The target is a DUF2750 domain-containing protein from Pseudomonadota, possibly shown as just one domain, and the binder is a nanobody.

Target sequence: MIVNQKQLEAVFALPERKKFEYFIKKVADQEQAWGLYCEGWAMAGTNDGRQVLLLWPAREFAEVCRSAQWERFEPRSISVYDLINNVIPVIKTEGNLIGVLYGPDGRGVIPAFSDFEAALDYELGKF

Starting nanobody sequence: EVQLVESGGGLVQTGGSLRLSCTASGSISKFFNMGWYRQVPGTQYELVAGIFKSGTPFYEDSVKGRFTISRDNAKNTLYLQMNSLKPEDTGMYYCAGHDLEESKNSWGQGTQVTVSS

This is the structural model for those sequences.
């Protein structure tokens, strides 16, 4: 999928609810999500010591967030099925979080896992 | 590659102002976004302010209303006007830009800002 610069800006400017809806729709449609990878997935810290796995709906979104500590990271896809069956359960067990569509402005969405899982199931096959 | 050089840092009292400049060796119109980051030694870089290719600015909450980012594409220069400075604004300030087509970041060497009480 090719996402031009104007589209990137517009999506990063969406309100949180719309960011979440956009992420879910694109991930379900393309059957993959994107993270930043370098001997491990890029994780951001929270004030309470938890880690946030950072995910984007397309390669270009992840690419523009390769700044500061992520400079040597590369965009890498995670199949939506691997995300549901393996990644989400591990993150939950570790007591960590998932963040979606964090932009260069540092704004994004941390959905509740129940909302995240329900939204993906609905879009993929309405389980 | 485009080189970025910051200037305008210095020592200033609380409540004072500084204007940082970031001059590029080539066109800044290529960058999807440019921004200013700051660091106190031993900490991670903190976004201060940025500007998208469209000209839309964005700011960290702690500087909103006090700092203004702008750019002049004709002069290949990014600016940060810093007003009402506070001691917590002290740090090394870096200019950065992201070239989406080349998948590369450009960073300057930094300019020191020190705000005394």
């Amino acid at each position: 999928m090719i996402v031009n610069q104007k589209q990137l800006e517009a999506v990063f400017a969406l309100p949180e609810r719309k960011k979440f809806e956009y992420f879910i729709k694109k991930v379900a449609d393309q059957e993959q999500a994107w993270g930043l990878y370098c001997e491990g997935w890029a994780m951001a810290g929270t004030n309470d010591g938890r880690q946030v796995l950072l995910l984007w709906p397309a390669r270009e979104f992840a690419e523009v967030c390769r700044s500061a500590q992520w400079e040597r990271f590369e965009p890498r896809s995670i199949s939506v099925y691997d995300l549901i069956n393996n990644v989400i359960p591990v993150i939950k067990t570790e007591g960590n979080l998932i963040g979606v569509l964090y932009g260069p402005d540092g704004r994004g969405v941390i959905p509740a896992f129940s909302d995240f899982e329900a939204a993906l199931d609905y879009e993929l096959g309405k389980f | 590659e485009v080189q970025l050089v910051e200037s305008g840092g210095g020592l200033v009292q609380t409540g004072g102002s500084l204007r940082l400049s970031c001059t590029a060796s080539g066109s800044i119109s290529k960058f999807f976004n440019m921004g200013w980051y700051r660091q106190v030694p031993g900490t991670q870089y903190e976004l201060v302010a940025g500007i998208f290719k469209s000209g839309t600015p964005f700011y960290e909450d702690s500087v909103k209303g006090r700092f203004t980012i702008s750019r002049d594409n004709a002069k290949n220069t990014l600016y940060l006007q810093m007003n009402s400075l506070k001691p917590e604004d002290t740090g090394m300030y870096y200019c950065a830009g992201h070239d989406l087509e080349e998948s590369k970041n450009s960073w300057g060497q930094g300019t020191q800002v020190t705000v005394s009480s």

The site on the target combines helical residues, including Gln5, Glu9, Glu63 and Val64, with loop residues such as Arg66, Pro104 and Asp105. Numbering is sequential along each chain, with no antibody scheme. All structures and binding effects here are computed and would need experiments to confirm them.

Each candidate edits the working design, the best nanobody so far, and is compared with it. CDR1, CDR2 and CDR3 are the nanobody's binding loops.

Phe58Leu changes a CDR2 residue that lies against the target's Pro104 and Asp105. Does this candidate bind more tightly or more loosely than the working design?

Prediction: Much more loosely. No reliable complex emerges, and the edit is dropped. Aromatic rings stack well on proline, and leucine probably cannot supply the same flat surface.

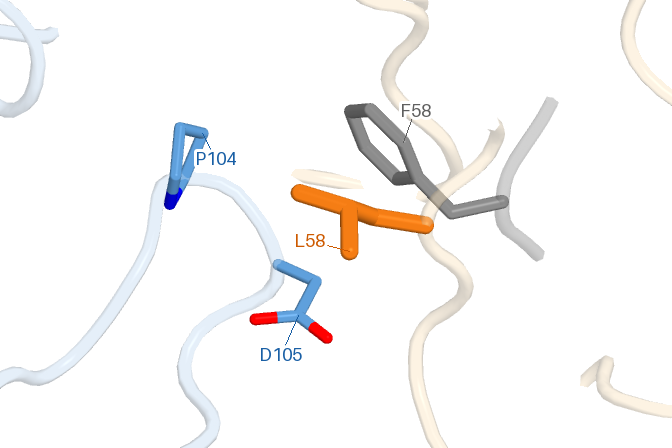
Phe58Leu beside the target's Pro104 and Asp105, with the old side chain gray, the new one orange and target residues blue. Each close-up shows one of several predicted models, with close polar atoms joined by dashes; the text goes by what most predictions agree on, which may be fewer bonds.

His98Leu and Ser103Asn come together in CDR3. His98 hydrogen-bonds to the side chain and backbone of the target's Glu63 and touches Val64, while Ser103 makes a backbone hydrogen bond to the target's Arg66. Is the pair expected to enhance or reduce affinity?

Prediction: Reduce it. The binding geometry becomes uncertain, and neither edit is kept. Leucine's side chain cannot hydrogen-bond to Glu63, a plausible cost, though the two effects cannot be separated.

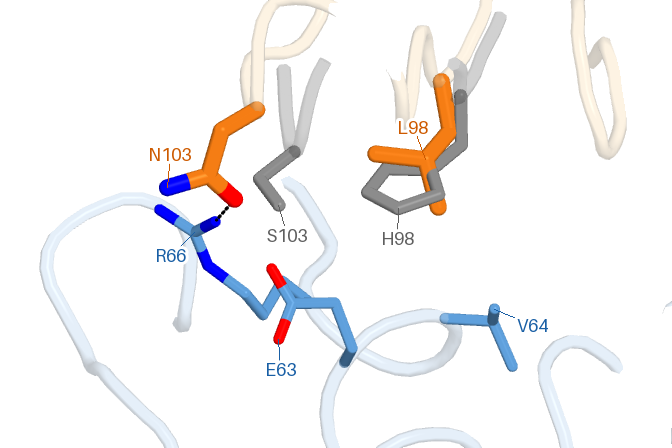
His98Leu and Ser103Asn with the target's Glu63, Val64 and Arg66.

Phe52Leu alters a CDR2 residue resting on the target's Glu9 and Pro104. Is it expected to increase affinity?

Prediction: No, a decrease is expected. The candidate has no dependable placement on the target, so Phe52 stays. A broad ring may span these two residues better than a branched chain can.

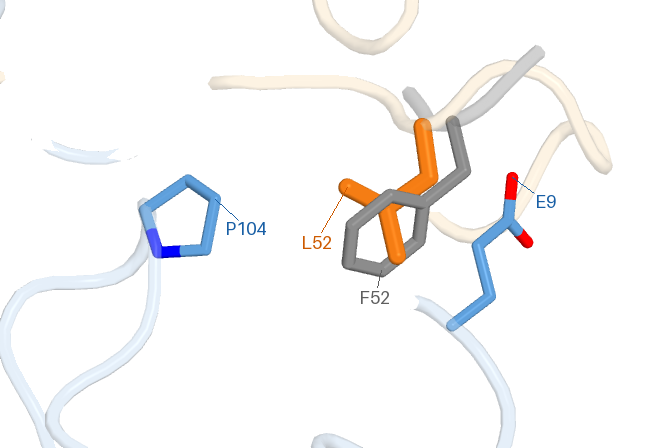
Phe52Leu with the target's Glu9 and Pro104.

In CDR3, Asn105 hydrogen-bonds to the backbone of the target's Arg66. Is Asn105Gly neutral for binding?

Prediction: No, it is detrimental. The modelled fit is unreliable, and Asn105 remains. Glycine removes the amide side chain and adds flexibility, either of which could loosen the loop's hold.

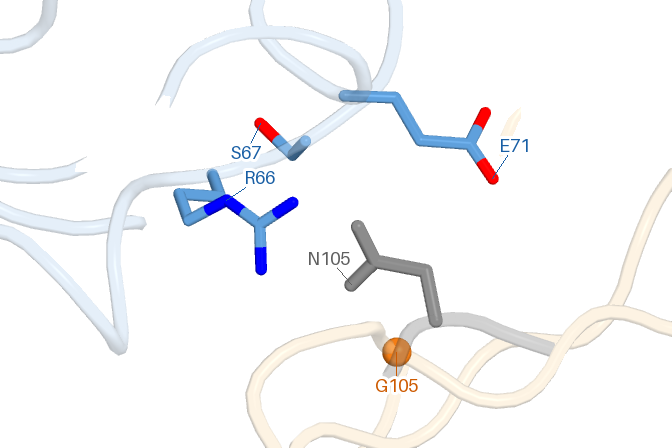
Asn105Gly near the target's Arg66, Ser67 and Glu71.

Phe32, in CDR1, nestles among the target's Gln5, Leu8, Glu9 and Val64. Is binding lower or higher after Phe32Leu?

Prediction: Far lower. No convincing arrangement is found, and the edit is discarded. Leucine is also hydrophobic, so the ring's size and shape probably matter for bridging these helical residues.

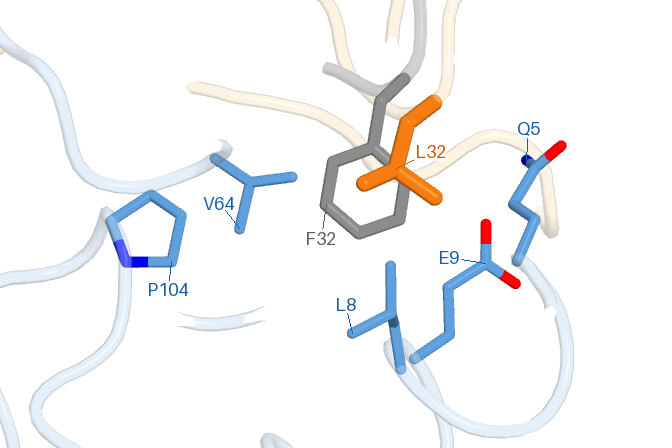
Phe32Leu among the target's Gln5, Leu8, Glu9, Val64 and Pro104.

Phe32Thr changes that same residue and comes with Ser54Asn in CDR2, where serine makes side-chain and backbone hydrogen bonds to the target's Glu9. How does binding shift, if at all?

Prediction: Sharply downward. The complex is poorly defined, and both edits are set aside. Small, polar threonine probably covers little of the surface under Phe32, but the share due to Asn54 is unknown.

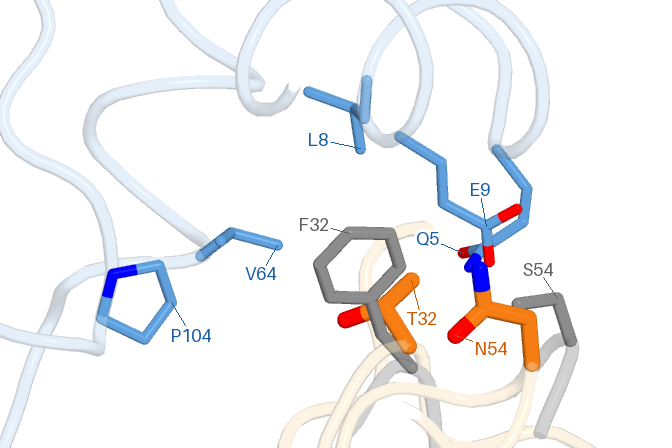
Phe32Thr and Ser54Asn with the target's Gln5, Leu8, Glu9 and Val64.

Phe58Val is paired with Ser103Ala. Phe58 covers the target's Pro104 and Asp105, and Ser103 has its backbone bond to the target's Arg66. Is this a tighter or a looser binder?

Prediction: Much looser. With no trustworthy bound structure, the working design stands. The result fits a need for a ring at position 58, although Ser103Ala may also contribute.

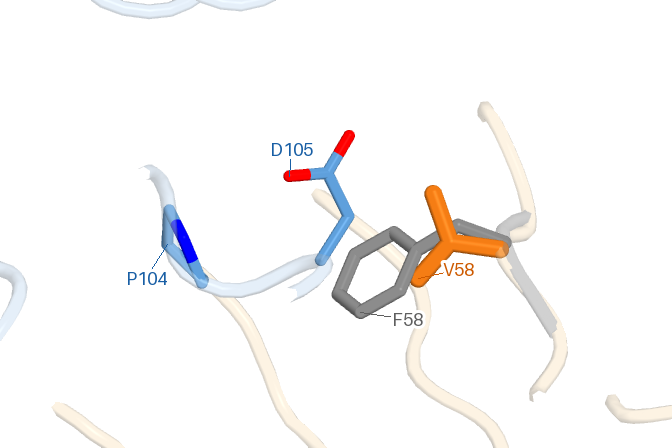
Phe58Val, laid onto the working design's pose, beside the target's Pro104 and Asp105.

Phe32Val and Ser54Arg replace the ring lying on the target's Gln5, Leu8, Glu9 and Val64 and the serine bonded to Glu9. Should they enhance or reduce affinity?

Prediction: They should reduce it. The nanobody's position is unclear, and neither edit is retained. Arginine could in principle pair with Glu9, but any such benefit apparently fails to offset the costs, which probably include losing Phe32.

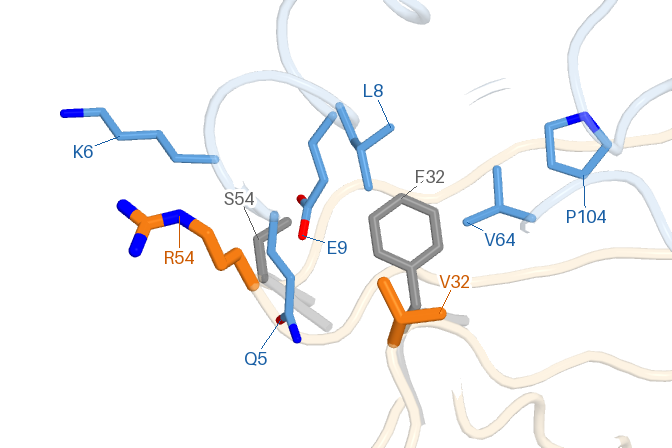
Phe32Val and Ser54Arg near the target's Gln5, Lys6, Leu8, Glu9 and Val64.

His98Arg changes the CDR3 histidine that hydrogen-bonds to the target's Glu63 and touches Val64. Is an increase in affinity expected?

Prediction: Yes, and this becomes the working design. Arg98 keeps the hydrogen bond to Glu63's backbone and forms a salt bridge with its side chain. That charge pairing likely outweighs sitting near the target's positive Arg66.

Elsewhere, the binder's Ser103 now bonds to Arg66 through its side chain instead of its backbone, and its Asn105 gains contact with the target's Glu71. The binder's Tyr45 and Lys53 lose their contacts with the target's Ala68 and Gln5, respectively.

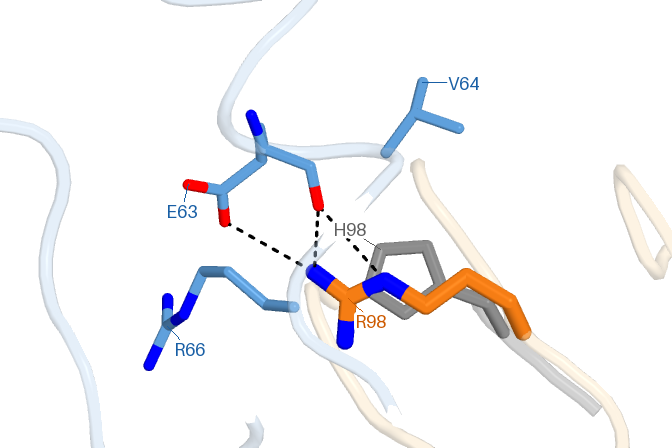
His98Arg with the target's Glu63, Val64 and Arg66.

Thr56, in CDR2, only grazes the target's Glu9. Is Thr56Trp a neutral change?

Prediction: No, it is strongly detrimental. No credible complex forms in the model, and Thr56 stays. Light contact need not mean spare room: tryptophan may crowd the target's helix or distort the binder's loop.

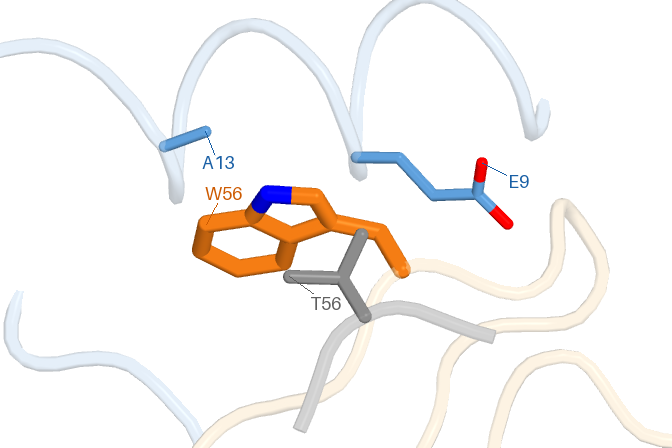
Thr56Trp near the target's Glu9 and Ala13.

Phe52Tyr adds a hydroxyl to the CDR2 ring resting on the target's Glu9 and Pro104. Is binding lower or higher afterward?

Prediction: Higher, and the edit joins Arg98 in the working design. Tyr52 lies against the same two residues. Keeping the ring presumably preserves a fit that leucine could not, but no new contact explains the gain.

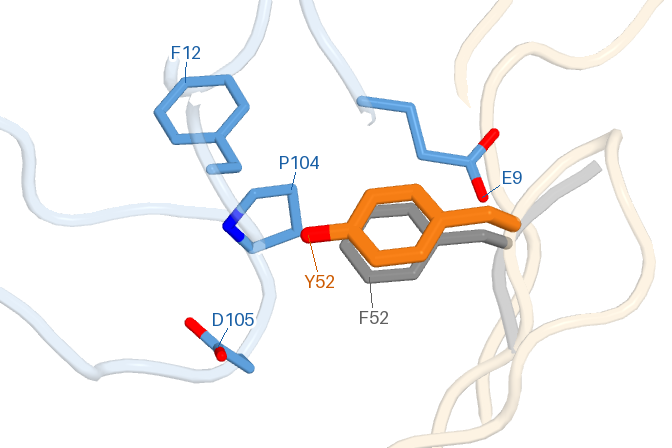
Phe52Tyr with the target's Glu9, Phe12, Pro104 and Asp105.

Phe58Leu now enters a design carrying Tyr52 and Arg98, in which Phe58 still covers the target's Pro104 and Asp105. Which way, if any, does binding shift?

Prediction: Steeply downward. The bound arrangement is again uncertain, and Phe58 is retained. Gains elsewhere do not seem to make this ring dispensable.

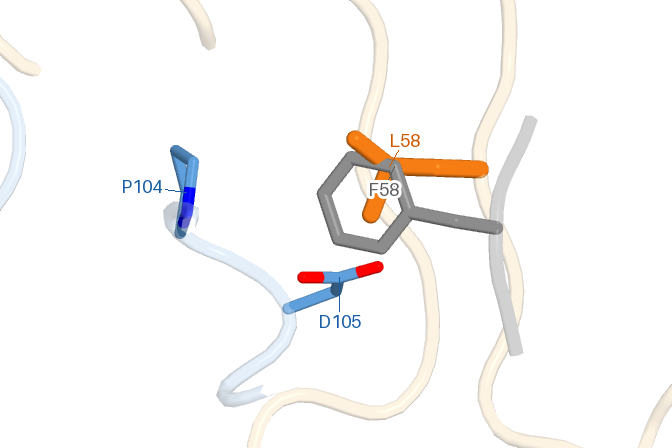
Phe58Leu in the updated design, beside the target's Pro104 and Asp105.

Lys30, in CDR1, has no lasting contact with the target. Does Lys30Ser give a tighter or a looser binder?

Prediction: Looser, so Lys30 stays. Ser30 just brushes the target's Gln5, and the contacts do not account for the loss. Loop shape or longer-range attraction to the target's acidic residues could be involved.

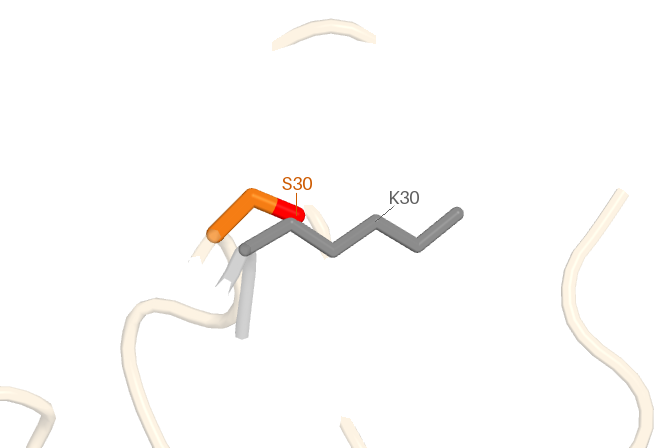
Lys30Ser, with no target residue close enough to be drawn.

Arg98Leu replaces the CDR3 arginine that engages the target's Glu63 through a salt bridge and a backbone hydrogen bond, close to the target's Arg66. Is it expected to enhance or reduce affinity?

Prediction: Reduce it greatly. The candidate cannot be placed reliably and is dropped. Leucine removes any repulsion from Arg66, but losing a polar partner for Glu63 appears to cost much more.

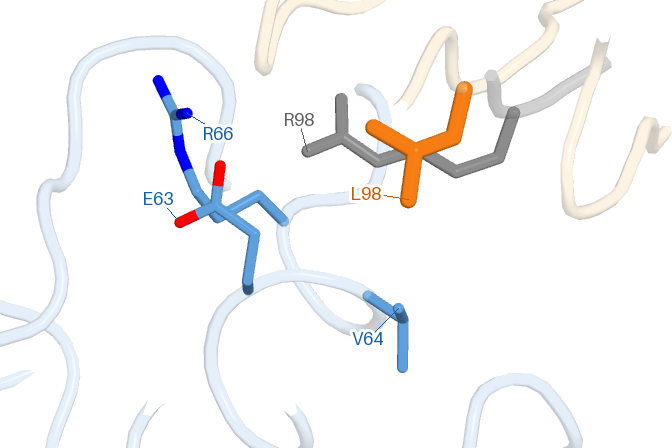
Arg98Leu with the target's Glu63, Val64 and Arg66.

Asn105Asp alters the CDR3 residue that hydrogen-bonds to the backbone of the target's Arg66 and leans on Glu71. Should affinity increase?

Prediction: No, a large decrease is expected. The interface is left unresolved, and Asn105 is kept. Aspartate has nearly the same shape but, like glycine, lacks a side-chain hydrogen-bond donor. Its negative charge may also repel Glu71.

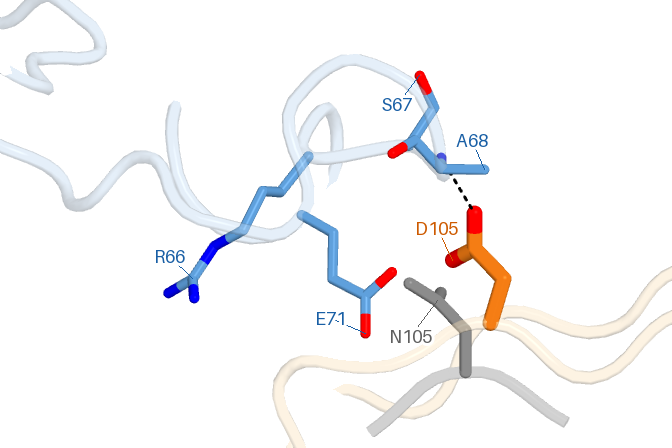
Asn105Asp near the target's Arg66, Ser67, Ala68 and Glu71.

Asn33Leu in CDR1 comes with Ser54Tyr in CDR2. Asn33 touches the target's Pro104, and Ser54 hydrogen-bonds to the target's Glu9. Is the pair neutral for binding?

Prediction: No, it is strongly beneficial, and both edits enter the working design. Leu33 still meets Pro104, while Tyr54 spreads over the target's Gln5, Lys6 and Glu9 and makes a backbone hydrogen bond to Glu9. The binder's Gly55 and Thr56 add backbone bonds to Glu9, and its Tyr52 reaches the target's Phe12.

Leucine plausibly suits the nonpolar proline, and tyrosine may seat CDR2 more snugly on the helix. Neither edit is tested alone, so the credit belongs to the pair.

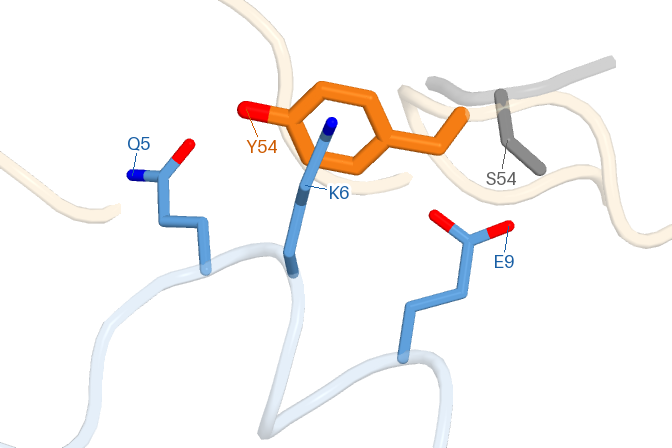
Ser54Tyr with the target's Gln5, Lys6 and Glu9.

Leu100, in CDR3, sits against the target's Gln5, Glu63 and Val64. Is binding lower or higher after Leu100Asp?

Prediction: Much lower, and Leu100 stays. Asp100 touches only Val64, and the binder's Tyr59 loses a backbone hydrogen bond to the target's Arg107. The edit probably sacrifices hydrophobic contact while placing a negative charge near Glu63.

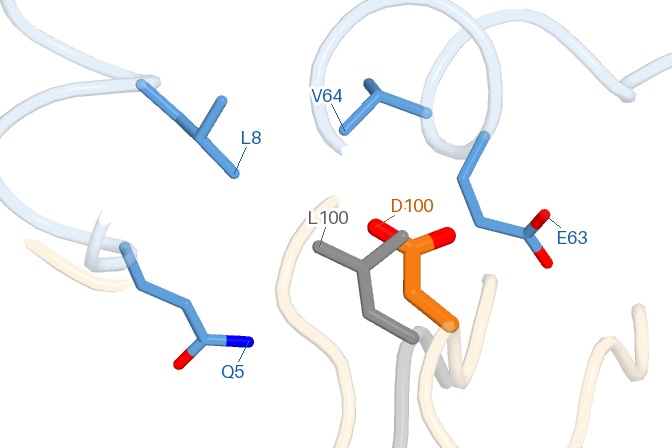
Leu100Asp among the target's Gln5, Leu8, Glu63 and Val64.

The best design overall carries Asn33Leu, Phe52Tyr, Ser54Tyr and His98Arg. Its interface is modelled with confidence, and it is predicted to bind far better than the starting nanobody.

Final nanobody sequence: EVQLVESGGGLVQTGGSLRLSCTASGSISKFFLMGWYRQVPGTQYELVAGIYKYGTPFYEDSVKGRFTISRDNAKNTLYLQMNSLKPEDTGMYYCAGRDLEESKNSWGQGTQVTVSS

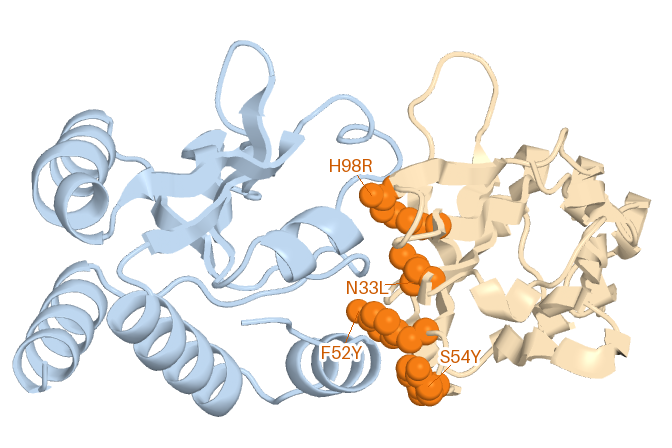
The whole final complex, with the target pale blue, the binder pale orange and side chains that differ from the start as orange spheres.

For this target, the predictions favor aromatic rings at binder positions 32, 52 and 58: phenylalanine over the target's Leu8 and Val64, tyrosine between Glu9 and Pro104, and phenylalanine on Pro104 and Asp105. They also favor the binder's Leu33 and Tyr54 together, with the CDR2 backbone hydrogen-bonding to the target's Glu9.

In CDR3, they favor a positive arginine at 98 for the target's Glu63, a hydrophobic leucine at 100 against Val64, and a neutral asparagine at 105 for the backbone of Arg66. The changes they disfavor are smaller, nonaromatic side chains at 32, 52 or 58, leucine at 98, negative charge at 100 or 105, glycine at 105, bulky tryptophan at 56, and serine in place of the binder's Lys30.